# Substitutions in a nanobody against a DUF3224 domain-containing protein

Target, a DUF3224 domain-containing protein from Hyphomicrobiales: MTLYRYHLEFDGKVSPQDDMGEQMGIEAEAKVGPGFDAAIGAEGTTAKFACLVMNDMDGSFTLQGEVTLAGGTLAVSTYRPSSLEESPDTTIQHGTAECRIDSGTGSFSGASGIVTFNFTVDEDARFTDLQTGLIFIG

Starting nanobody, numbered sequentially along its chain: DVQLQESGGGLVQAGGSLRLSCAASGSLDDALAVGWWRQAPGKEREFVARIIPRRIKFLADSVKGRFTISIDSAENTLALQMNRLKPEDTAVYYCFAYYRDEYWGQGTQVTVSS

Predicted complex (target, then binder):
């Protein structure tokens, strides 16, 4: 069994996918730093994250998305309640999400594991996420 | 049920400013979405501005840079600041809030004269 690990800082934007904001889209990118496996990416390569967020009336949400790394993609979805709350800076909301790896492609074929999000969204819809992943193959 | 009531509409000259306000009986901070739509005579109702999820602000392209949307949590009111108004901004402006269902105000008329 092979284990890949990553931690990446994604920056991007949130956009509404319907009139009421029940569905939101996120598209973001990260630059890969030094010291990761080639399947994660060489230093300076671009990783991508895109997802659909489904907001609930109680302020929680679910997420279904895709992480694109040098070696392939990971399909991810929330498996626990997530949160989005006002931060101590009232112009910034912050939150967390825990996602299961549902499947992968390329180097990540047969992948399972967890991706976690620790993120902010500001009033201009800027998204910043300290994302970590544990990817198990085999 | 949530009750919404707009105020601040009226007649203004082109280039002028107006501030619309919407008082709500339920907490606006608890809504999934709050915002403003407008309808001119003979036209479909169109999006103007909204806040979702609770703090992210989106404005229609036609009003970006001219209109500002905000919530006053202390007064529990939703505001729309409209600057550099144009005749094409003439419409009835509706406040809305979304919790489990959509709630709409009665509308307030904004008329922008040349």

All structures and binding outcomes here were computed, not measured.

## Round 1: Y98->V

In the predictions, Y98->V appeared to compromise binding severely. The binder's Y98, in CDR3, had packed against the target's M20 and E22 and hydrogen-bonded to E22. Valine has neither the reach nor the hydroxyl, which may explain why the variant could not be placed reliably on the target.

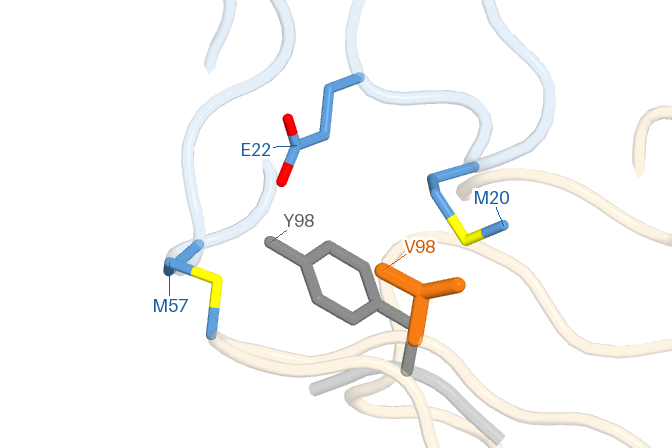
Y98->V near the target's M20, E22 and M57, with the old side chain gray, the new one orange and target residues blue. Each close-up shows one of several predicted models, with close polar atoms joined by dashes; a bond that most other predictions lack is treated as absent in the text.

## Round 2: F96->R

For F96->R, the predicted call was much weaker binding. The binder's F96, also in CDR3, had rested against the target's M20, and no dependable complex emerged with arginine. A charged group was probably a poor partner for the nonpolar methionine.

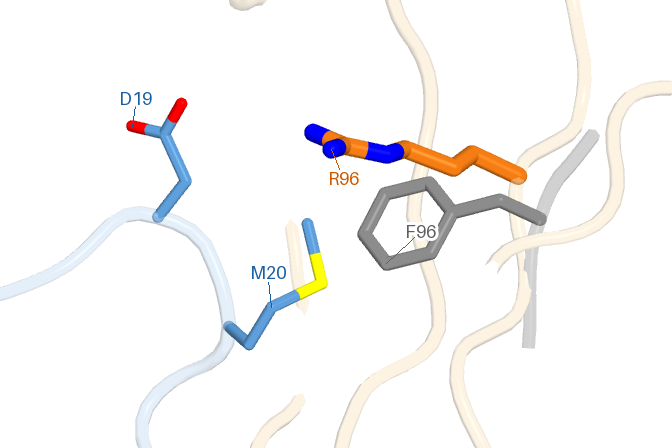
F96->R beside the target's D19 and M20.

## Round 3: F96->I

The binder bearing F96->I was predicted to engage the target far less tightly than the starting design. Isoleucine kept the site facing the target's M20 hydrophobic, yet the binder's placement was again uncertain. Shape may have mattered too, since isoleucine branches right next to the backbone.

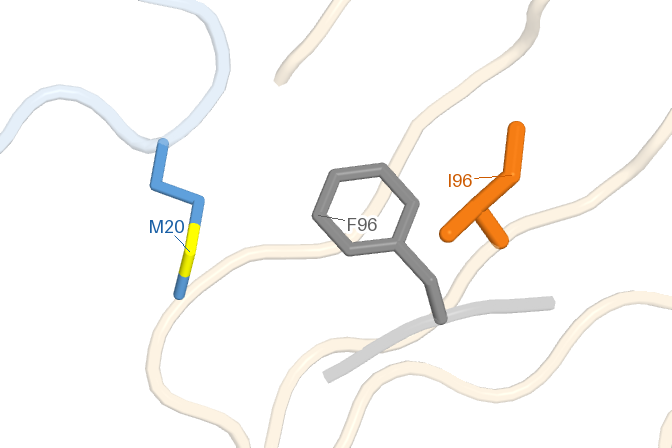
F96->I beside the target's M20.

## Round 4: R54->Q + I56->L

R54->Q + I56->L appeared to weaken predicted binding sharply. In the binder's CDR2, R54 had only grazed the target's G59 and L84, while I56 had packed against the target's V121 and A125. The pair removed a charge and reshaped a hydrophobic contact, but no trustworthy structure resulted, and neither substitution could be singled out.

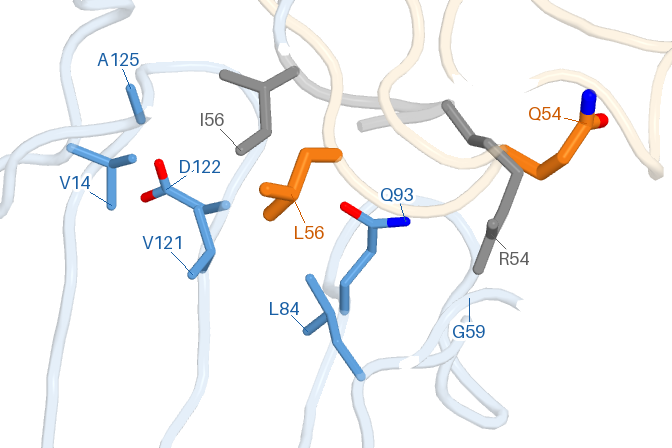
R54->Q + I56->L, with target residues including G59, L84, V121 and A125.

## Round 5: K57->N

The prediction for K57->N was a large drop in binding. The binder's K57, in CDR2, had held the target's E123 through a backbone-to-backbone hydrogen bond and a salt bridge. Asparagine is shorter and uncharged, so it could not supply the salt bridge, a possible reason why the model found no convincing complex.

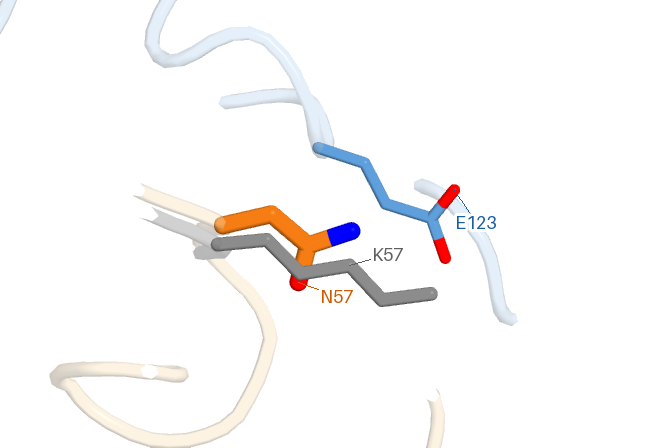
K57->N beside the target's E123.

## Round 6: F96->L

With F96->L, the binder was predicted to hold the target more tightly than the starting design did. Leucine packed against the target's M20, as phenylalanine had, so the contacts alone did not explain the gain. Leucine is nonpolar, unlike arginine, branches farther out than isoleucine and is smaller than phenylalanine, which may have given the best fit. F96->L was carried forward.

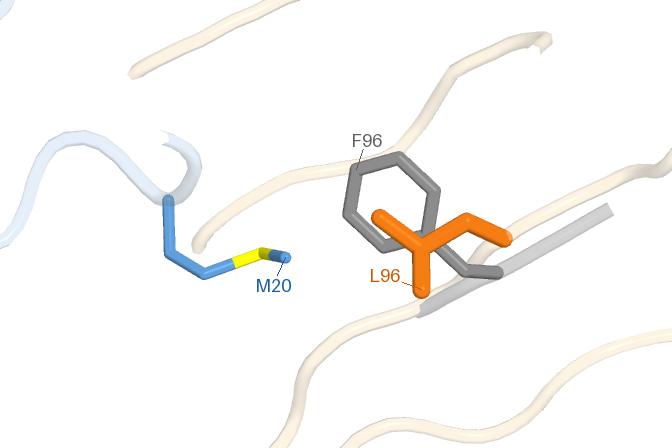
F96->L beside the target's M20.

## Round 7: K57->L + R100->N

In the models, K57->L + R100->N appeared to compromise binding. The binder's L57 still packed against the target's E123, but without lysine's salt bridge or the backbone hydrogen bond. In CDR3, R100 had packed against the target's M57, which N100 only brushed.

Elsewhere, the binder's L32 lost the target's M57, and the binder's R50 lost its packing on the target's P16 and its salt bridge to D19. These scattered losses could have come from either substitution, and both were dropped.

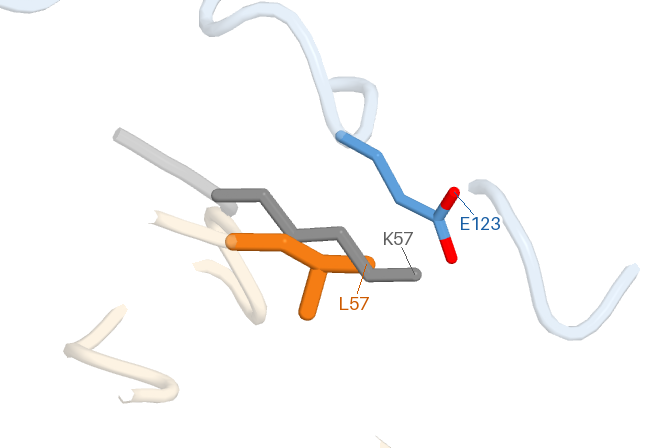
K57->L beside the target's E123.

## Round 8: Y99->Q

For Y99->Q, the predicted call was enhanced binding. The binder's Y99, in CDR3, had hardly reached the target's M57, and glutamine made no persistent target contact. The backbone of the binder's P53, however, gained a hydrogen bond to the target's Q93. Any benefit was therefore probably indirect, perhaps a small adjustment in how the binder sat. Y99->Q joined F96->L in the best design so far.

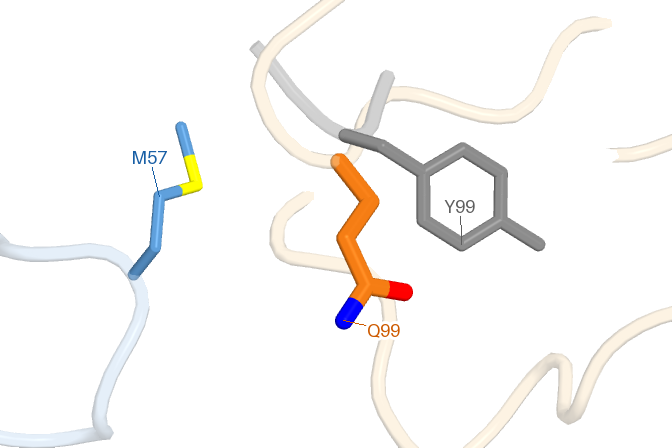
Y99->Q near the target's M57.

## Round 9: P53->N + R100->G

The binder bearing P53->N + R100->G was modelled as engaging the target more tightly than the best design so far. In CDR2, N53 kept the backbone hydrogen bond to the target's Q93 and added packing against L84. The binder's G100, like the arginine before it in this design, only skimmed the target's M57.

The binder's R54 also gained a salt bridge to the target's E86, and its L32 reached the target's N55, although its I52 lost the target's M20. Replacing a rigid proline may have let CDR2 settle better, but neither substitution was tested alone. Both were carried forward.

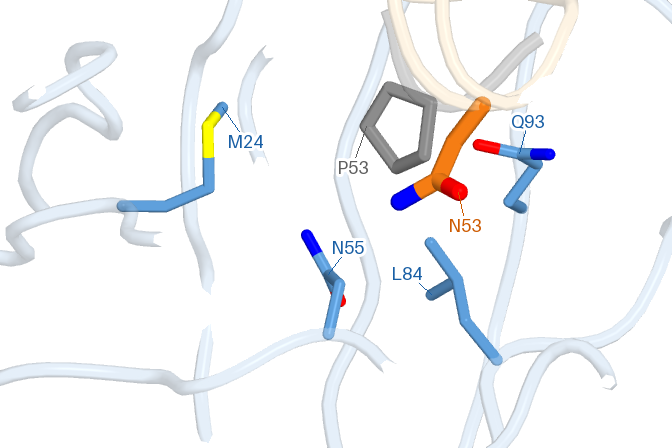
P53->N among the target's M24, N55, L84 and Q93.

## Round 10: Y98->R

Y98->R appeared to cut predicted binding heavily. The binder's tyrosine had packed against the target's M20, E22 and M57 and hydrogen-bonded to E22. Arginine formed a salt bridge with E22 but kept only the packing on M20. The new charge pair apparently could not make up for the ring's broad contact.

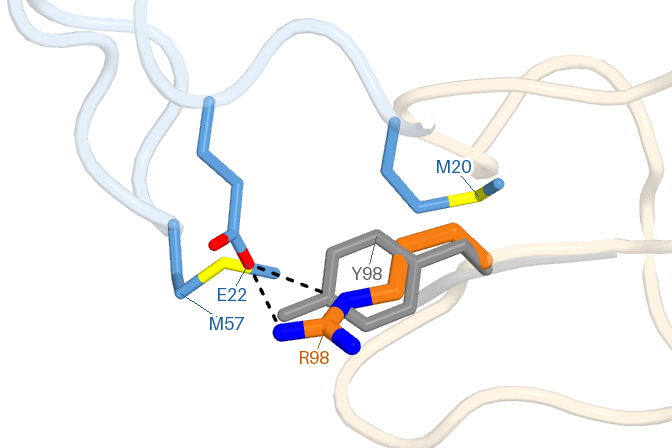
Y98->R among the target's M20, E22 and M57.

## Round 11: R50->Y

The computed verdict on R50->Y was reduced binding. The binder's R50, in CDR2, had packed against the target's P16 and D19 and hydrogen-bonded to the D19 backbone. Tyrosine retained only P16. The binder's A33 and R55 also lost their packing on the target's M20 and E86, respectively. Arginine's long, flexible hydrogen-bond donor seemed better suited to reaching D19.

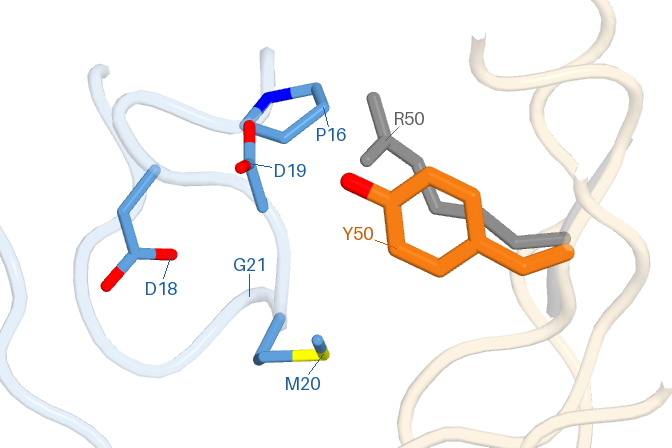
R50->Y beside the target's P16 and D18 through G21.

## Round 12: F58->R

The binder carrying F58->R was predicted to grip the target far more weakly than the best design so far. Its F58, in CDR2, had covered the target's P16, M24 and A125, whereas arginine scarcely met P16. The binder's I56 picked up P16, but its R50, I52 and N53 lost the target's P16, G21 and L84, respectively. A charged chain probably suited this nonpolar patch poorly.

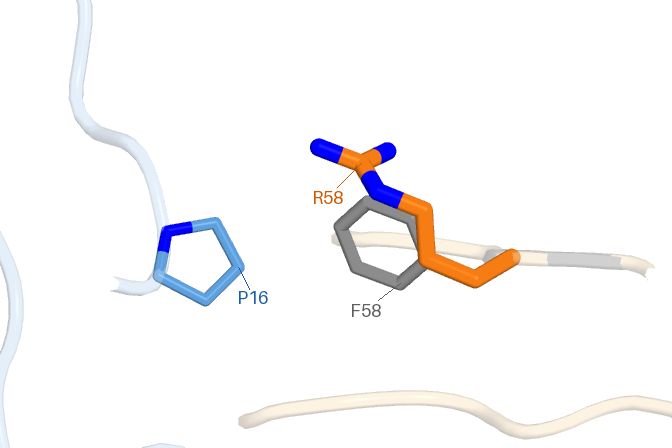
F58->R near the target's P16, with the old binder overlaid on the new pose.

## Round 13: I52->F + Y98->W

According to the models, I52->F + Y98->W compromised binding badly. In the binder's CDR2, F52 kept the target's G21 and M24 but traded P16 for N55. W98 preserved packing on the target's M20, E22 and M57 but lost the hydrogen bond to E22.

The binder gained W37 packing on the target's D19 and a hydrogen bond from N53 to the target's Q93. In CDR1, however, L32 lost the target's E22 and N55, and A33 lost M20. The larger rings may have displaced that loop, though their separate effects were unknown.

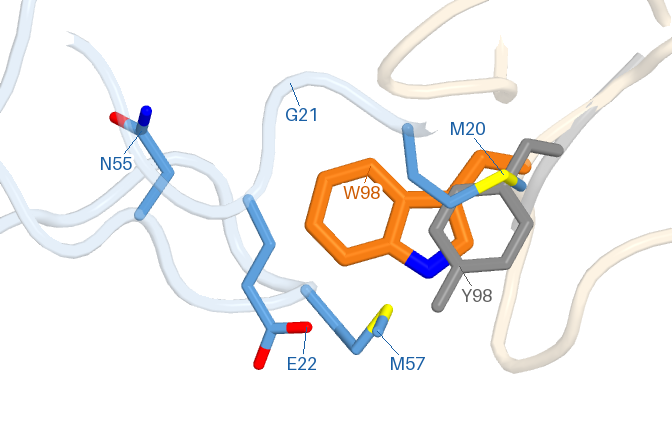
Y98->W among the target's M20, G21, E22, N55 and M57.

## Round 14: I56->V

For I56->V, the predicted call was essentially unchanged binding. The binder's valine packed against the target's V121 and A125, just as isoleucine had. Both side chains are hydrophobic and branch next to the backbone, and the extra carbon seemed dispensable. The best design so far kept I56.

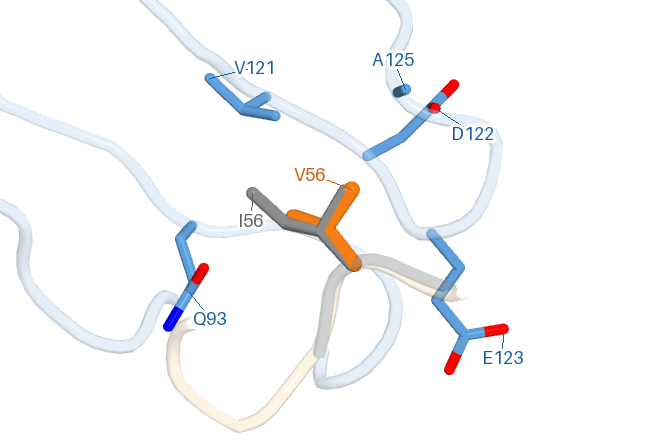
I56->V with target residues including V121 and A125.

## Round 15: K57->D

The binder bearing K57->D was expected to engage the target far less tightly than the best design so far. In that design, the binder's K57 showed only the backbone hydrogen bond to the target's E123. Aspartate preserved this bond but placed a negative charge close to the glutamate, making repulsion the likely cause.

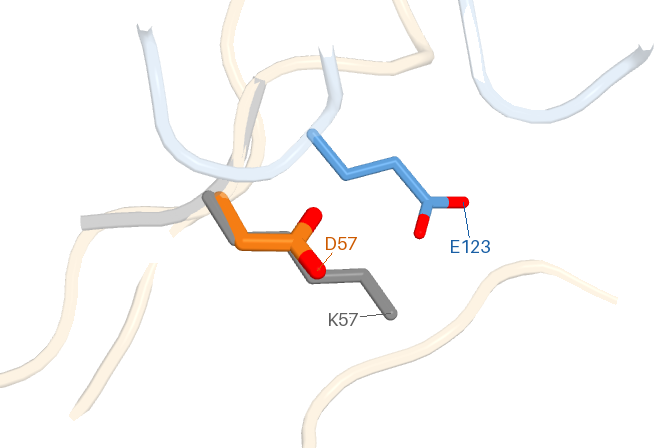
K57->D beside the target's E123.

## Round 16: L32->F + F58->W

L32->F + F58->W appeared to lower predicted binding greatly. The binder's F32 kept leucine's contacts with the target's E22, N55 and M57 and added G21. W58 kept the target's P16 and A125 but exchanged M24 for S15. The binder's A33 and N53 also lost the target's M20 and L84, respectively. The added bulk may have disturbed the fit, but neither ring could be blamed alone.

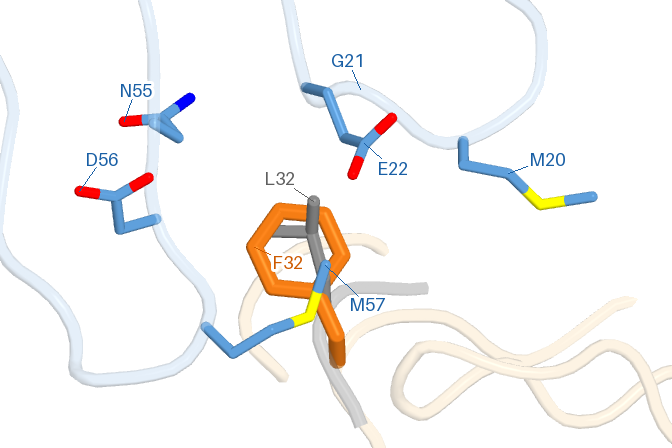
L32->F with target residues including G21, E22, N55 and M57.

## Round 17: F58->L

The prediction for F58->L was much weaker binding. Leucine reached the target's P16 but no longer M24 or A125. The binder's R55 moved its packing from the target's E86 to T91, while its R50 and N53 lost the target's P16 and L84, respectively. The swap that had helped at binder position 96 seemingly left too little side chain to span this patch.

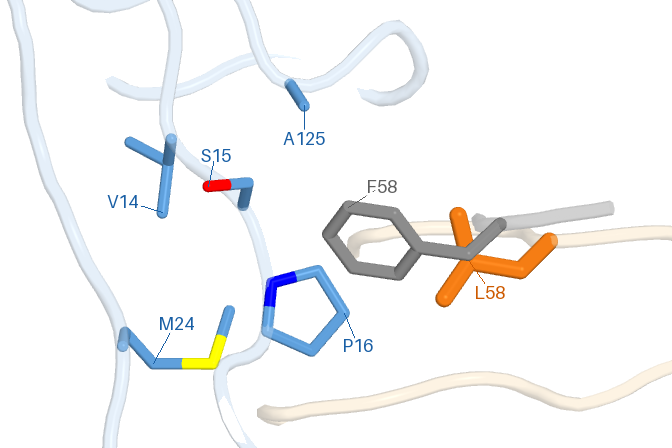
F58->L with target residues including P16, M24 and A125.

## Round 18: K57->R + F58->Y

With K57->R + F58->Y, the binder was predicted to engage the target about as tightly as the best design so far. R57 kept the backbone hydrogen bond to the target's E123 and added packing and a salt bridge there. Y58 retained the target's P16, M24 and A125 and hydrogen-bonded to the V14 backbone. Conserving the charge and the ring probably made the pair tolerable, though the extra contacts brought no clear gain. Neither substitution was kept.

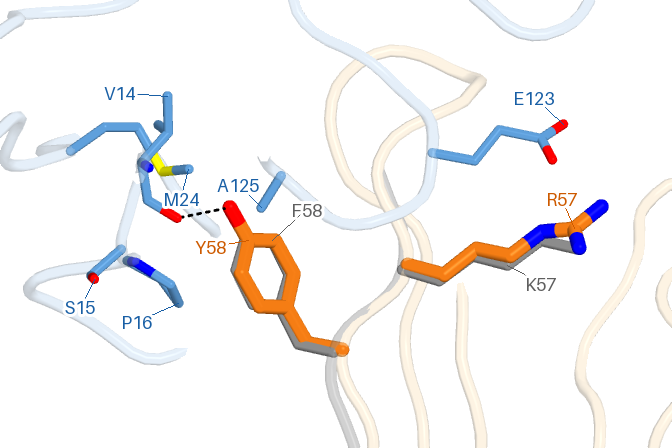
K57->R + F58->Y with target residues including V14, P16, M24, E123 and A125.

## The resulting design

The overall best design came from round 9 and carried P53->N + F96->L + Y99->Q + R100->G. Its predicted binding was far better than the starting design's, and its interface was modelled with moderate confidence.

Final nanobody: DVQLQESGGGLVQAGGSLRLSCAASGSLDDALAVGWWRQAPGKEREFVARIINRRIKFLADSVKGRFTISIDSAENTLALQMNRLKPEDTAVYYCLAYQGDEYWGQGTQVTVSS

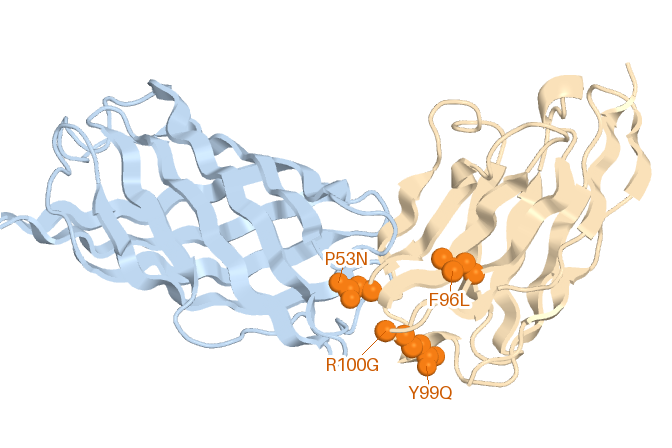
The final complex, with the target pale blue, the binder pale orange and side chains that differ from the start as orange spheres.

## What the target wanted from a binder

The predictions favored enclosing the target's M20 with the binder's A33, L96, Y98 and E102. Leucine was the best side chain tried at 96. At 98 they favored tyrosine, which combined broad packing with a hydrogen bond to the target's E22, and nearby L32 covered the target's E22, N55 and M57.

In CDR2, they favored arginine at 50 for the target's D19, and a six-membered aromatic ring at 58 across the target's P16, M24 and A125, alongside the binder's I52. Isoleucine or valine suited position 56, and a positive side chain suited 57, facing the target's E123. The binder's N53, R54 and R55 together held the target's L84, E86, T90 and Q93. Binder positions 99 and 100 needed little direct contact.

The predictions argued against an acid or asparagine at binder position 57, arginine at 58, 96 or 98, isoleucine at 96, and smaller side chains at 58 or 98. Larger rings introduced in pairs, at 52 and 98 or at 32 and 58, also fared poorly.